# Fitting two helices to the strands of an NTF2-family protein

An exposed β-sheet is an awkward surface to bind when greasy side chains lie among charged and polar ones: a partner has to cover the former without stranding the latter. That was the problem posed by this nuclear transport factor 2 family protein from Rheinheimera, possibly a single domain of it. All structures and binding effects here were computed, not measured in a laboratory.

Target sequence: MISLNPTIASYWHAFNRHDTEALLSCFDPEAVLLYQNQIWVGCADIQRWQHQHQQQLQLVGAAEQAGQTLVQAKAGQQVWCYMFALQDGKISRLIVEPGVAA

The starting 63-residue minibinder: SNYSPFSVRRILRMFKRRINYLIKHGKYSPENEEFLQWFLELLEANEEEEEEEEEEEEEEEEQ

Here is the predicted structure of the unmutated complex.
């Protein structure tokens, strides 16, 4: 069983439902998303990012590290690694990187 | 499985490696470079930097 901060849990629920409004409500308005080589800043950018990356991700594991939450998820054979940093209950910084392939 | 499904240390090293690569080889605006530094500082605060530095220094000296 994976226990997550409520904001991060809401992120995953919204992401997997493709609910853009719910997803954006999880982010600070000036949040920064690092997706591989791409930097997405603010809600408009993150909305565009979500529309281009609509996958079903199954959470594999999560851990807390010095106040941030690390999450590993998978879509088919591809593993994705996340680091969520929250500020005032909203995601302020998020890193998304593909993991080592199986 | 051939490797641990979840390793905090490996994940943090992967993020740091990506960000360091982007800072060194990327052509980003000054604003975007500042964002990359924000992520790097966050990762360095959370990493076990002492272990990596100790391993590199001792292996080079003793090996």
């Amino acid at each position: 069983m994976i226990s997550l901060n409520p904001t991060i849990a809401s992120y995953w629920h919204a992401f997997n439902r493709h609910d853009t409004e719910a997803l954006l409500s999880c982010f600070d308005p000036e949040a920064v998303l690092l997706y591989q080589n791409q930097i997405w800043v603010g809600c408009a950018d993150i909305q565009r990012w979500q529309h281009q990356h609509q996958q079903q991700l199954q959470l594999v594991g999560a851990a807390e590290q010095a106040g941030q939450t690390l999450v590993q998820a998978k879509a088919g054979q591809q593993v994705w690694c996340y680091m969520f940093a929250l500020q005032d209950g909203k995601i302020s910084r998020l890193i998304v990187e593909p993991g080592v392939a199986a | 499985s051939n490797y641990s499904p979840f390793s905090v240390r490996r994940i943090l090293r992967m993020f740091k490696r990506r960000i360091n690569y982007l800072i060194k080889h990327g052509k980003y605006s000054p604003e975007n470079e500042e964002f990359l530094q924000w992520f790097l500082e966050l990762l360095e605060a959370n990493e076990e930097e002492e272990e990596e530095e100790e391993e590199e220094e001792e292996e080079e000296e003793e090996q």

The binder laid two helices across the site. A script chose the swaps, and each mutant was compared with the working design, the best up to that point.

## 1. W38E

When W38E was applied, contact with the target was predicted to strengthen. The tryptophan, on the binder's second helix, had only grazed target R93. Glutamate lay against that arginine and formed a salt bridge, which probably outweighed small packing losses at binder L36 and L43. This mutant became the working design.

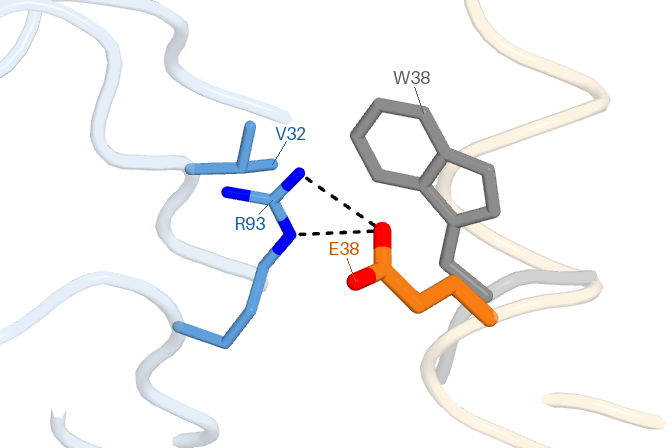
W38E beside target V32 and R93, with the old side chain in gray, the new one in orange and target residues in blue. In every panel, a dashed line is a polar contact in that particular model; the text goes by what most predictions agree on, which may be fewer bonds.

## 2. N46F and E53Q

The predicted effect of N46F with E53Q was stronger binding. Further along the second helix, N46 had touched target Q65 and hydrogen-bonded to Q68. Phenylalanine gave up that bond but spread over target A63, E64, Q65, Q68 and L70, while binder Q53 gained a hydrogen bond to Q65. Binder I11 and F15 also reached target L70. Neither swap could be credited alone, and both were carried forward.

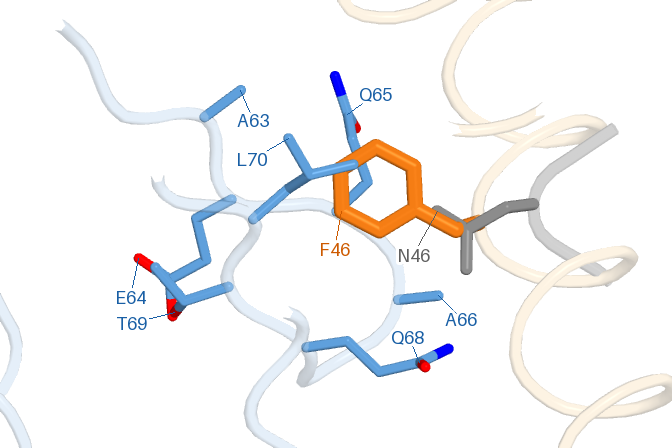
N46F among target A63, E64, Q65, A66, Q68, T69 and L70.

## 3. F15I and L42K

The modelled complex bearing F15I and L42K was likely looser than the working design's. From the first helix, F15 had covered target L70, C81, Y82, M83, I95 and E97; isoleucine reached only I95 and E97. On the second helix, K42 kept the backbone hydrogen bond to target Q68 but traded M83 for A85. Both swaps thus withdrew hydrophobic cover from that methionine, a plausible cost, and both were dropped.

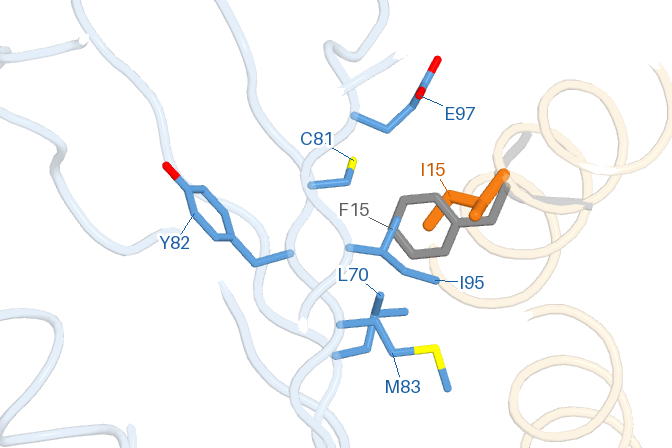
F15I with target L70, C81, Y82, M83, I95 and E97.

## 4. R18K and Q53E

The mutant with R18K and Q53E was predicted to bind on par with the working design. Lysine, on the first helix, retained arginine's contact with target Q36 and its salt bridge to E97. The restored glutamate at binder position 53 hydrogen-bonded to target Q65 just as glutamine had. With the same interactions in place, the working design stood.

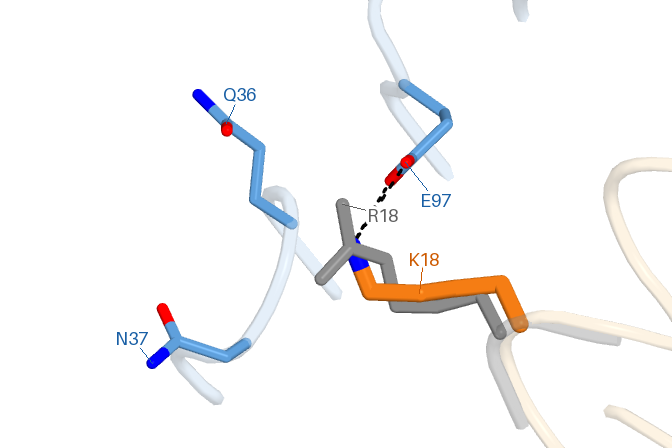
R18K near target Q36, N37 and E97.

## 5. F6D and F15V

Applied to the working design, F6D and F15V disfavored binding in the model. F6, early in the first helix, had rested on target G61, A62, A63 and Q72. Aspartate found no lasting partner, although binder Y3 took over much of that patch. Valine at 15, like isoleucine, kept only target I95 and E97. The repeated loss cast suspicion on position 15 without isolating it, and the pair was discarded.

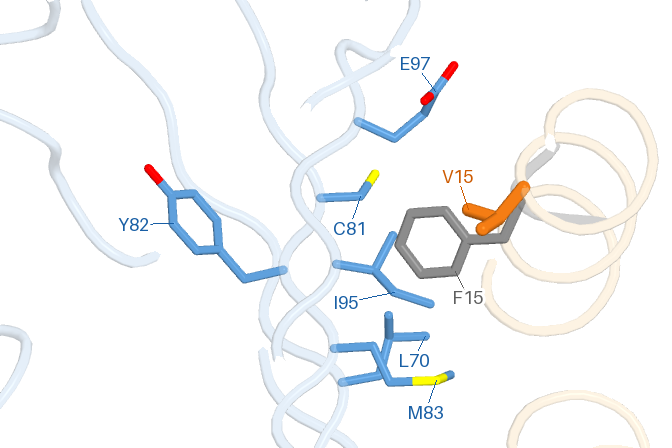
F15V with target L70, C81, Y82, M83, I95 and E97.

## 6. F35M and F39Y

After F35M and F39Y, the binder was expected to hold on more loosely. Both lay on the second helix. Methionine kept target V32 but lost the ring's contacts with V41 and R93. Tyrosine preserved the packing of binder F39, added target M83 and hydrogen-bonded to the backbone of V32 and L94. Those bonds may not have repaid the cost of burying a hydroxyl, or the loss at 35 may have dominated. Neither swap was kept.

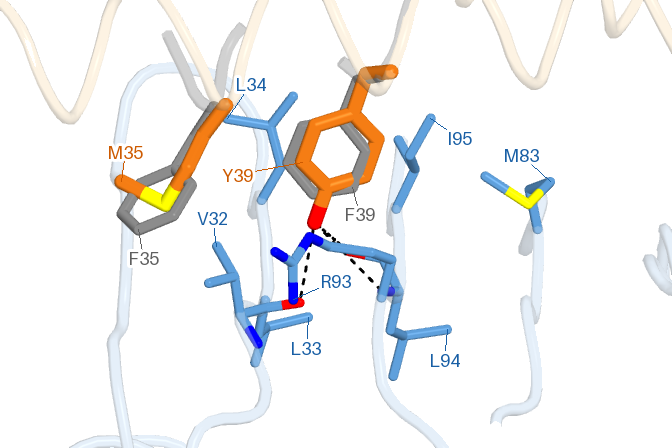
F39Y and F35M with target V32, L33, L34, M83, R93, L94 and I95.

## 7. A45P and E50R

With A45P and E50R in place, contact with the target was predicted to weaken. Binder A45 had scarcely met the target, but proline lacks the amide hydrogen a helix needs and may have distorted the second helix. Consistent with that, binder L42 lost its packing against target Q68, and F46 left A63 and E64. Arginine at 50 also forfeited glutamate's hydrogen bond to target Q65. The working design was retained.

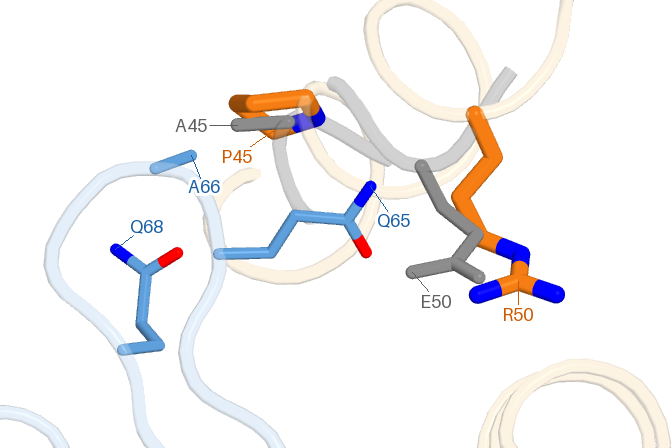
A45P and E50R near target Q65, A66 and Q68.

## 8. F15N and F46H

The computed effect of F15N with F46H was much weaker binding. The mutant could not be placed reliably on the target, so its contacts could not be read. Both binder phenylalanines had touched target L70, and both replacements were polar. Asparagine seemed especially ill suited to the greasy patch around target M83 and I95, though that was chemical inference alone. The mutant was set aside.

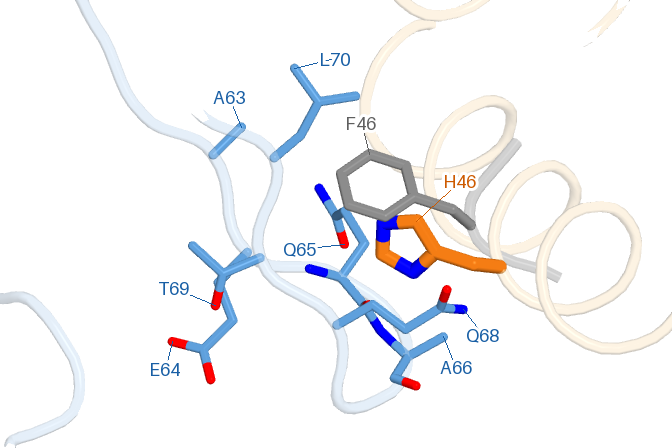
F46H, laid onto the earlier design's pose, with target A63, E64, Q65, A66, Q68, T69 and L70.

## 9. L22D and E38I

The complex carrying L22D and E38I was predicted to be looser. Leucine, late in the first helix, had leaned on target N37, which aspartate only brushed, and binder Y28 lost its hydrogen bond to that residue's backbone. Isoleucine at 38 surrendered the salt bridge to target R93. That fitted the earlier benefit of glutamate there, though L22D could have shared the blame. Both were rejected.

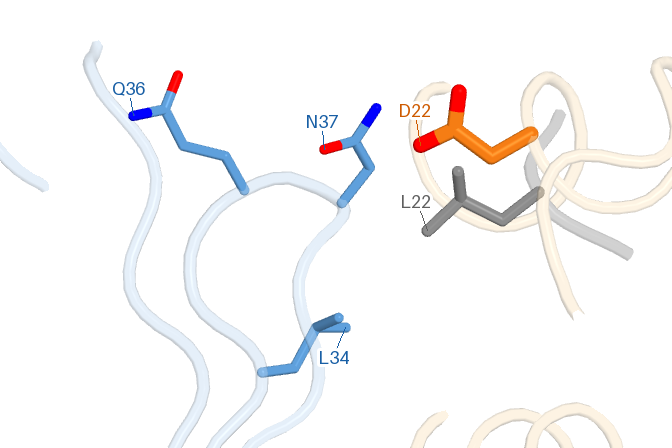
L22D near target L34, Q36 and N37.

## 10. N2H and I11V

Predicted binding for N2H with I11V matched that of the working design. Position 2, in the binder's opening loop, had no persistent target contact with either side chain. Valine, one carbon shorter than isoleucine, still reached target C81 from the first helix but fell short of L70. That contact seemed dispensable, and the working design stayed.

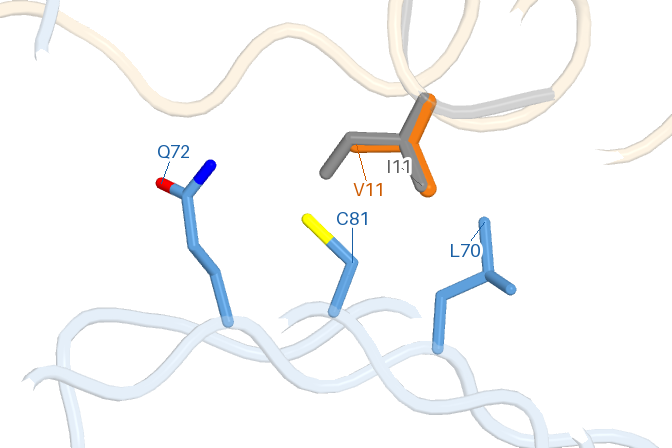
I11V with target L70, Q72 and C81.

## 11. F46I

F46I was binding-neutral in the model and was not adopted. Isoleucine kept target Q65, Q68 and L70 while releasing A63 and E64, and binder I11 and F15 slipped off L70. An aromatic ring was apparently not required at this point on the second helix.

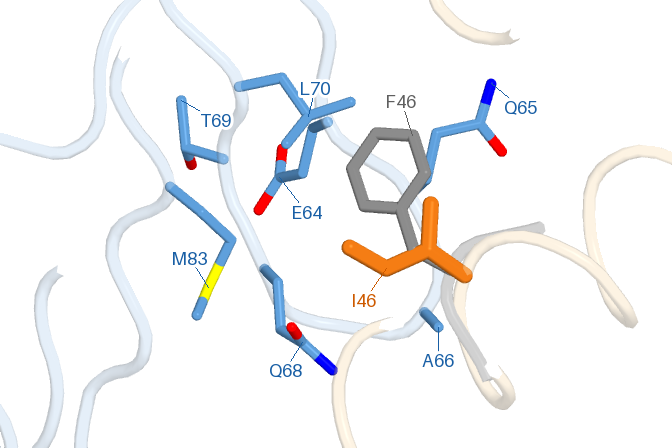
F46I among target E64, Q65, A66, Q68, T69, L70 and M83.

## 12. R18K

After R18K alone, the binder was expected to hold on about as tightly as before. Lysine again lay against target Q36 and formed the salt bridge with E97, suggesting that either long, positive side chain would serve. Arginine remained in the working design.

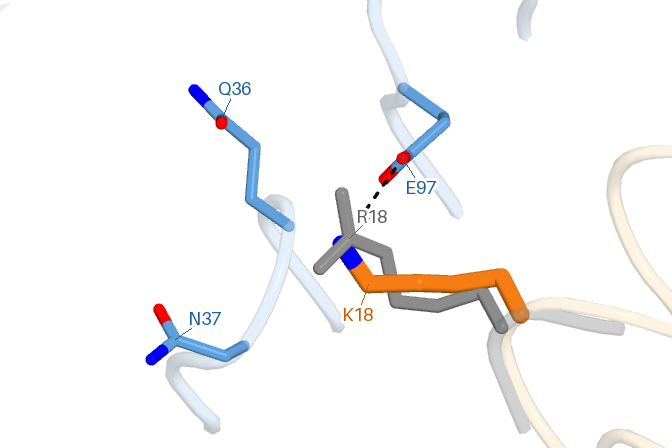
R18K beside target Q36, N37 and E97.

## 13. F46A

When F46A was applied, predicted binding was essentially unchanged. Alanine touched only target Q65, and binder E50 lost its hydrogen bond to that residue, while binder V8 gained contact with it. The contacts did not explain why so much packing could go so cheaply. The result cautioned against crediting the ring for the second mutant's gain, but F46 stayed.

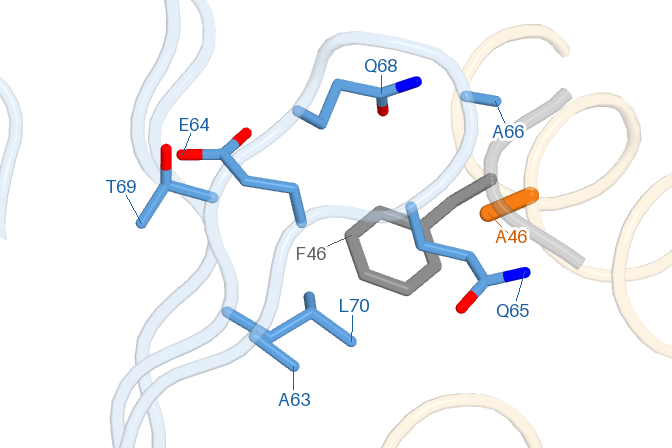
F46A with target A63, E64, Q65, A66, Q68, T69 and L70.

## 14. L22I and E49L

The predicted effect of L22I with E49L was neither stronger nor weaker binding. Isoleucine rested on target N37 as leucine had, and on the second helix L49 took over glutamate's contact with target Q65. Binder Y28 let go of target N37 and I39, while binder R18 gained a hydrogen bond to N37, perhaps in compensation. Neither swap went forward.

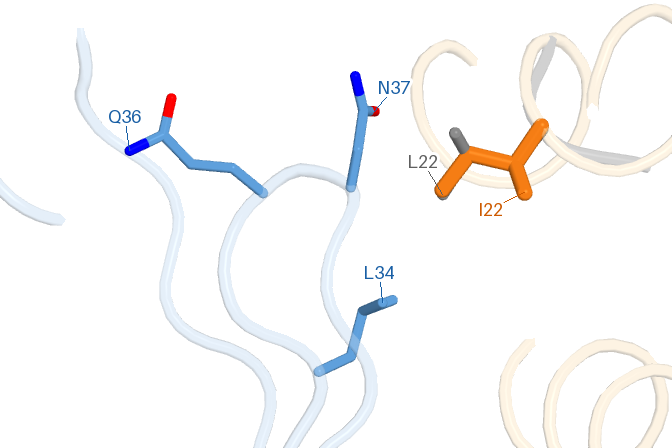
L22I near target L34, Q36 and N37.

## 15. F6G

The complex bearing F6G was expected to be no tighter or looser than the working design's. Glycine abandoned the ring's contacts with target G61, A62, A63 and Q72, and binder Y3 picked up A63. The ring seemed to contribute little, which pointed further toward F15V in the fifth mutant, although aspartate at 6 might have carried its own penalty. F6 was retained.

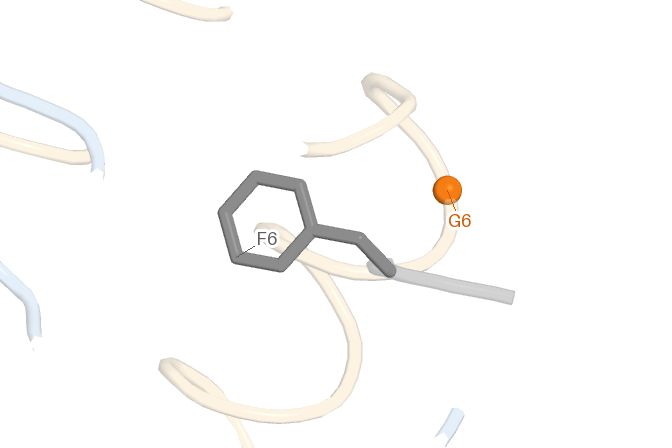
F6G, with the old binder laid onto the new pose and no target residue close enough to be drawn.

## 16. N32D and A45P

The mutant with N32D and A45P was predicted to bind more weakly and was dropped. Aspartate, early in the second helix, still touched target I39, though it put a charge against a hydrophobic side chain. P45 made no lasting contact, and binder L42 again lost its packing against target Q68. Seeing that loss with both prolines suggested a disturbed helix, although proline was never tested alone.

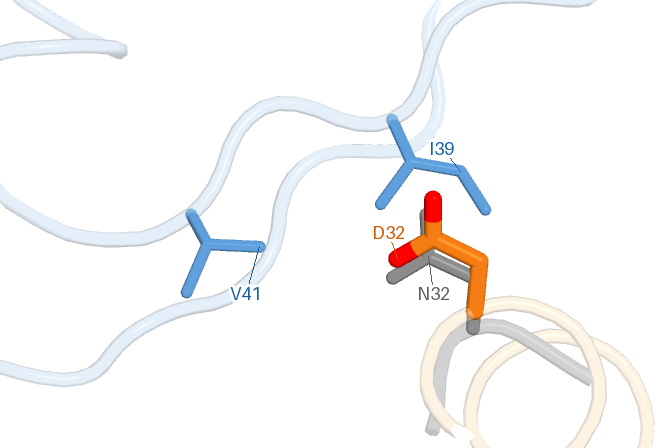
N32D beside target I39 and V41.

## 17. N32H and F46A

Together, N32H and F46A were binding-neutral in the model. Histidine preserved asparagine's contact with target I39, and alanine once more reached only target Q65. Since F46A alone had made little difference, histidine appeared to be tolerated at 32. The working design was unchanged.

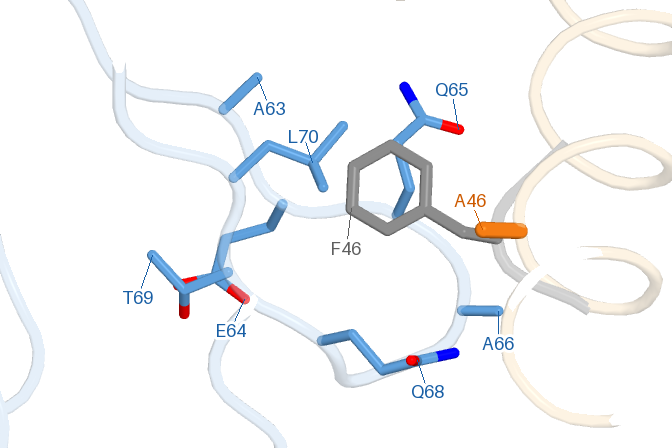
F46A among target A63, E64, Q65, A66, Q68, T69 and L70.

## 18. Y3L and E50V

After Y3L and E50V, the binder was expected to hold on more tightly. Y3, in the opening loop, had lacked a stable contact. Leucine settled onto target G61, A62, A63 and L70, largely displacing binder F6, and its backbone hydrogen-bonded to that of A62. Valine at 50 lost the hydrogen bond to target Q65 and hardly touched it. The anchored loop was the more plausible source of the gain, though it was not isolated. Both swaps were kept.

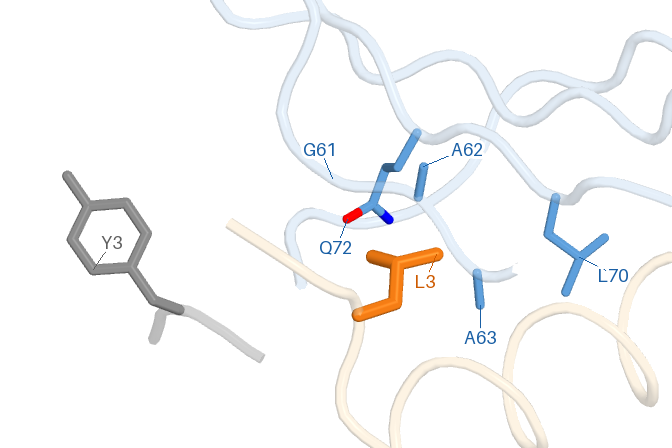
Y3L, with the old binder laid onto the new pose, near target G61, A62, A63, L70 and Q72.

## What the target wants

The best design carried Y3L, W38E, N46F, E50V and E53Q. It was predicted to bind far better than the start, with a confidently modelled interface.

Final sequence: SNLSPFSVRRILRMFKRRINYLIKHGKYSPENEEFLQEFLELLEAFEEEVEEQEEEEEEEEEQ

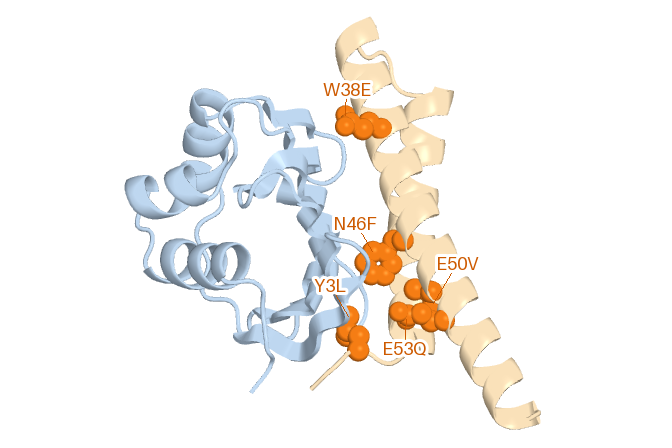
The whole final complex, with the target in pale blue, the binder in pale orange and side chains that differ from the start as orange spheres.

The predictions favored a hydrophobic center: binder F15 over target L70, C81, M83 and I95, binder F35 and F39 over the V32 region, and binder L42 against target M83. Every mutant altering these fared worse, though always with two swaps at once. Beside that center they favored complementary charges, with binder E38 facing target R93, the only gain traced to a single swap, and arginine or lysine at 18 facing target E97. Leucine at 3 appeared to extend the interface onto the target strand around A62.

Binder positions 6 and 46 tolerated very small side chains despite their broad contacts, and 11 and 22 accepted similar aliphatic ones. The changes to avoid, on these predictions, were smaller or polar residues at 15, loss of the acid at 38 and proline within the second helix, with weaker evidence against aspartate at 22 or 32 and lysine at 42.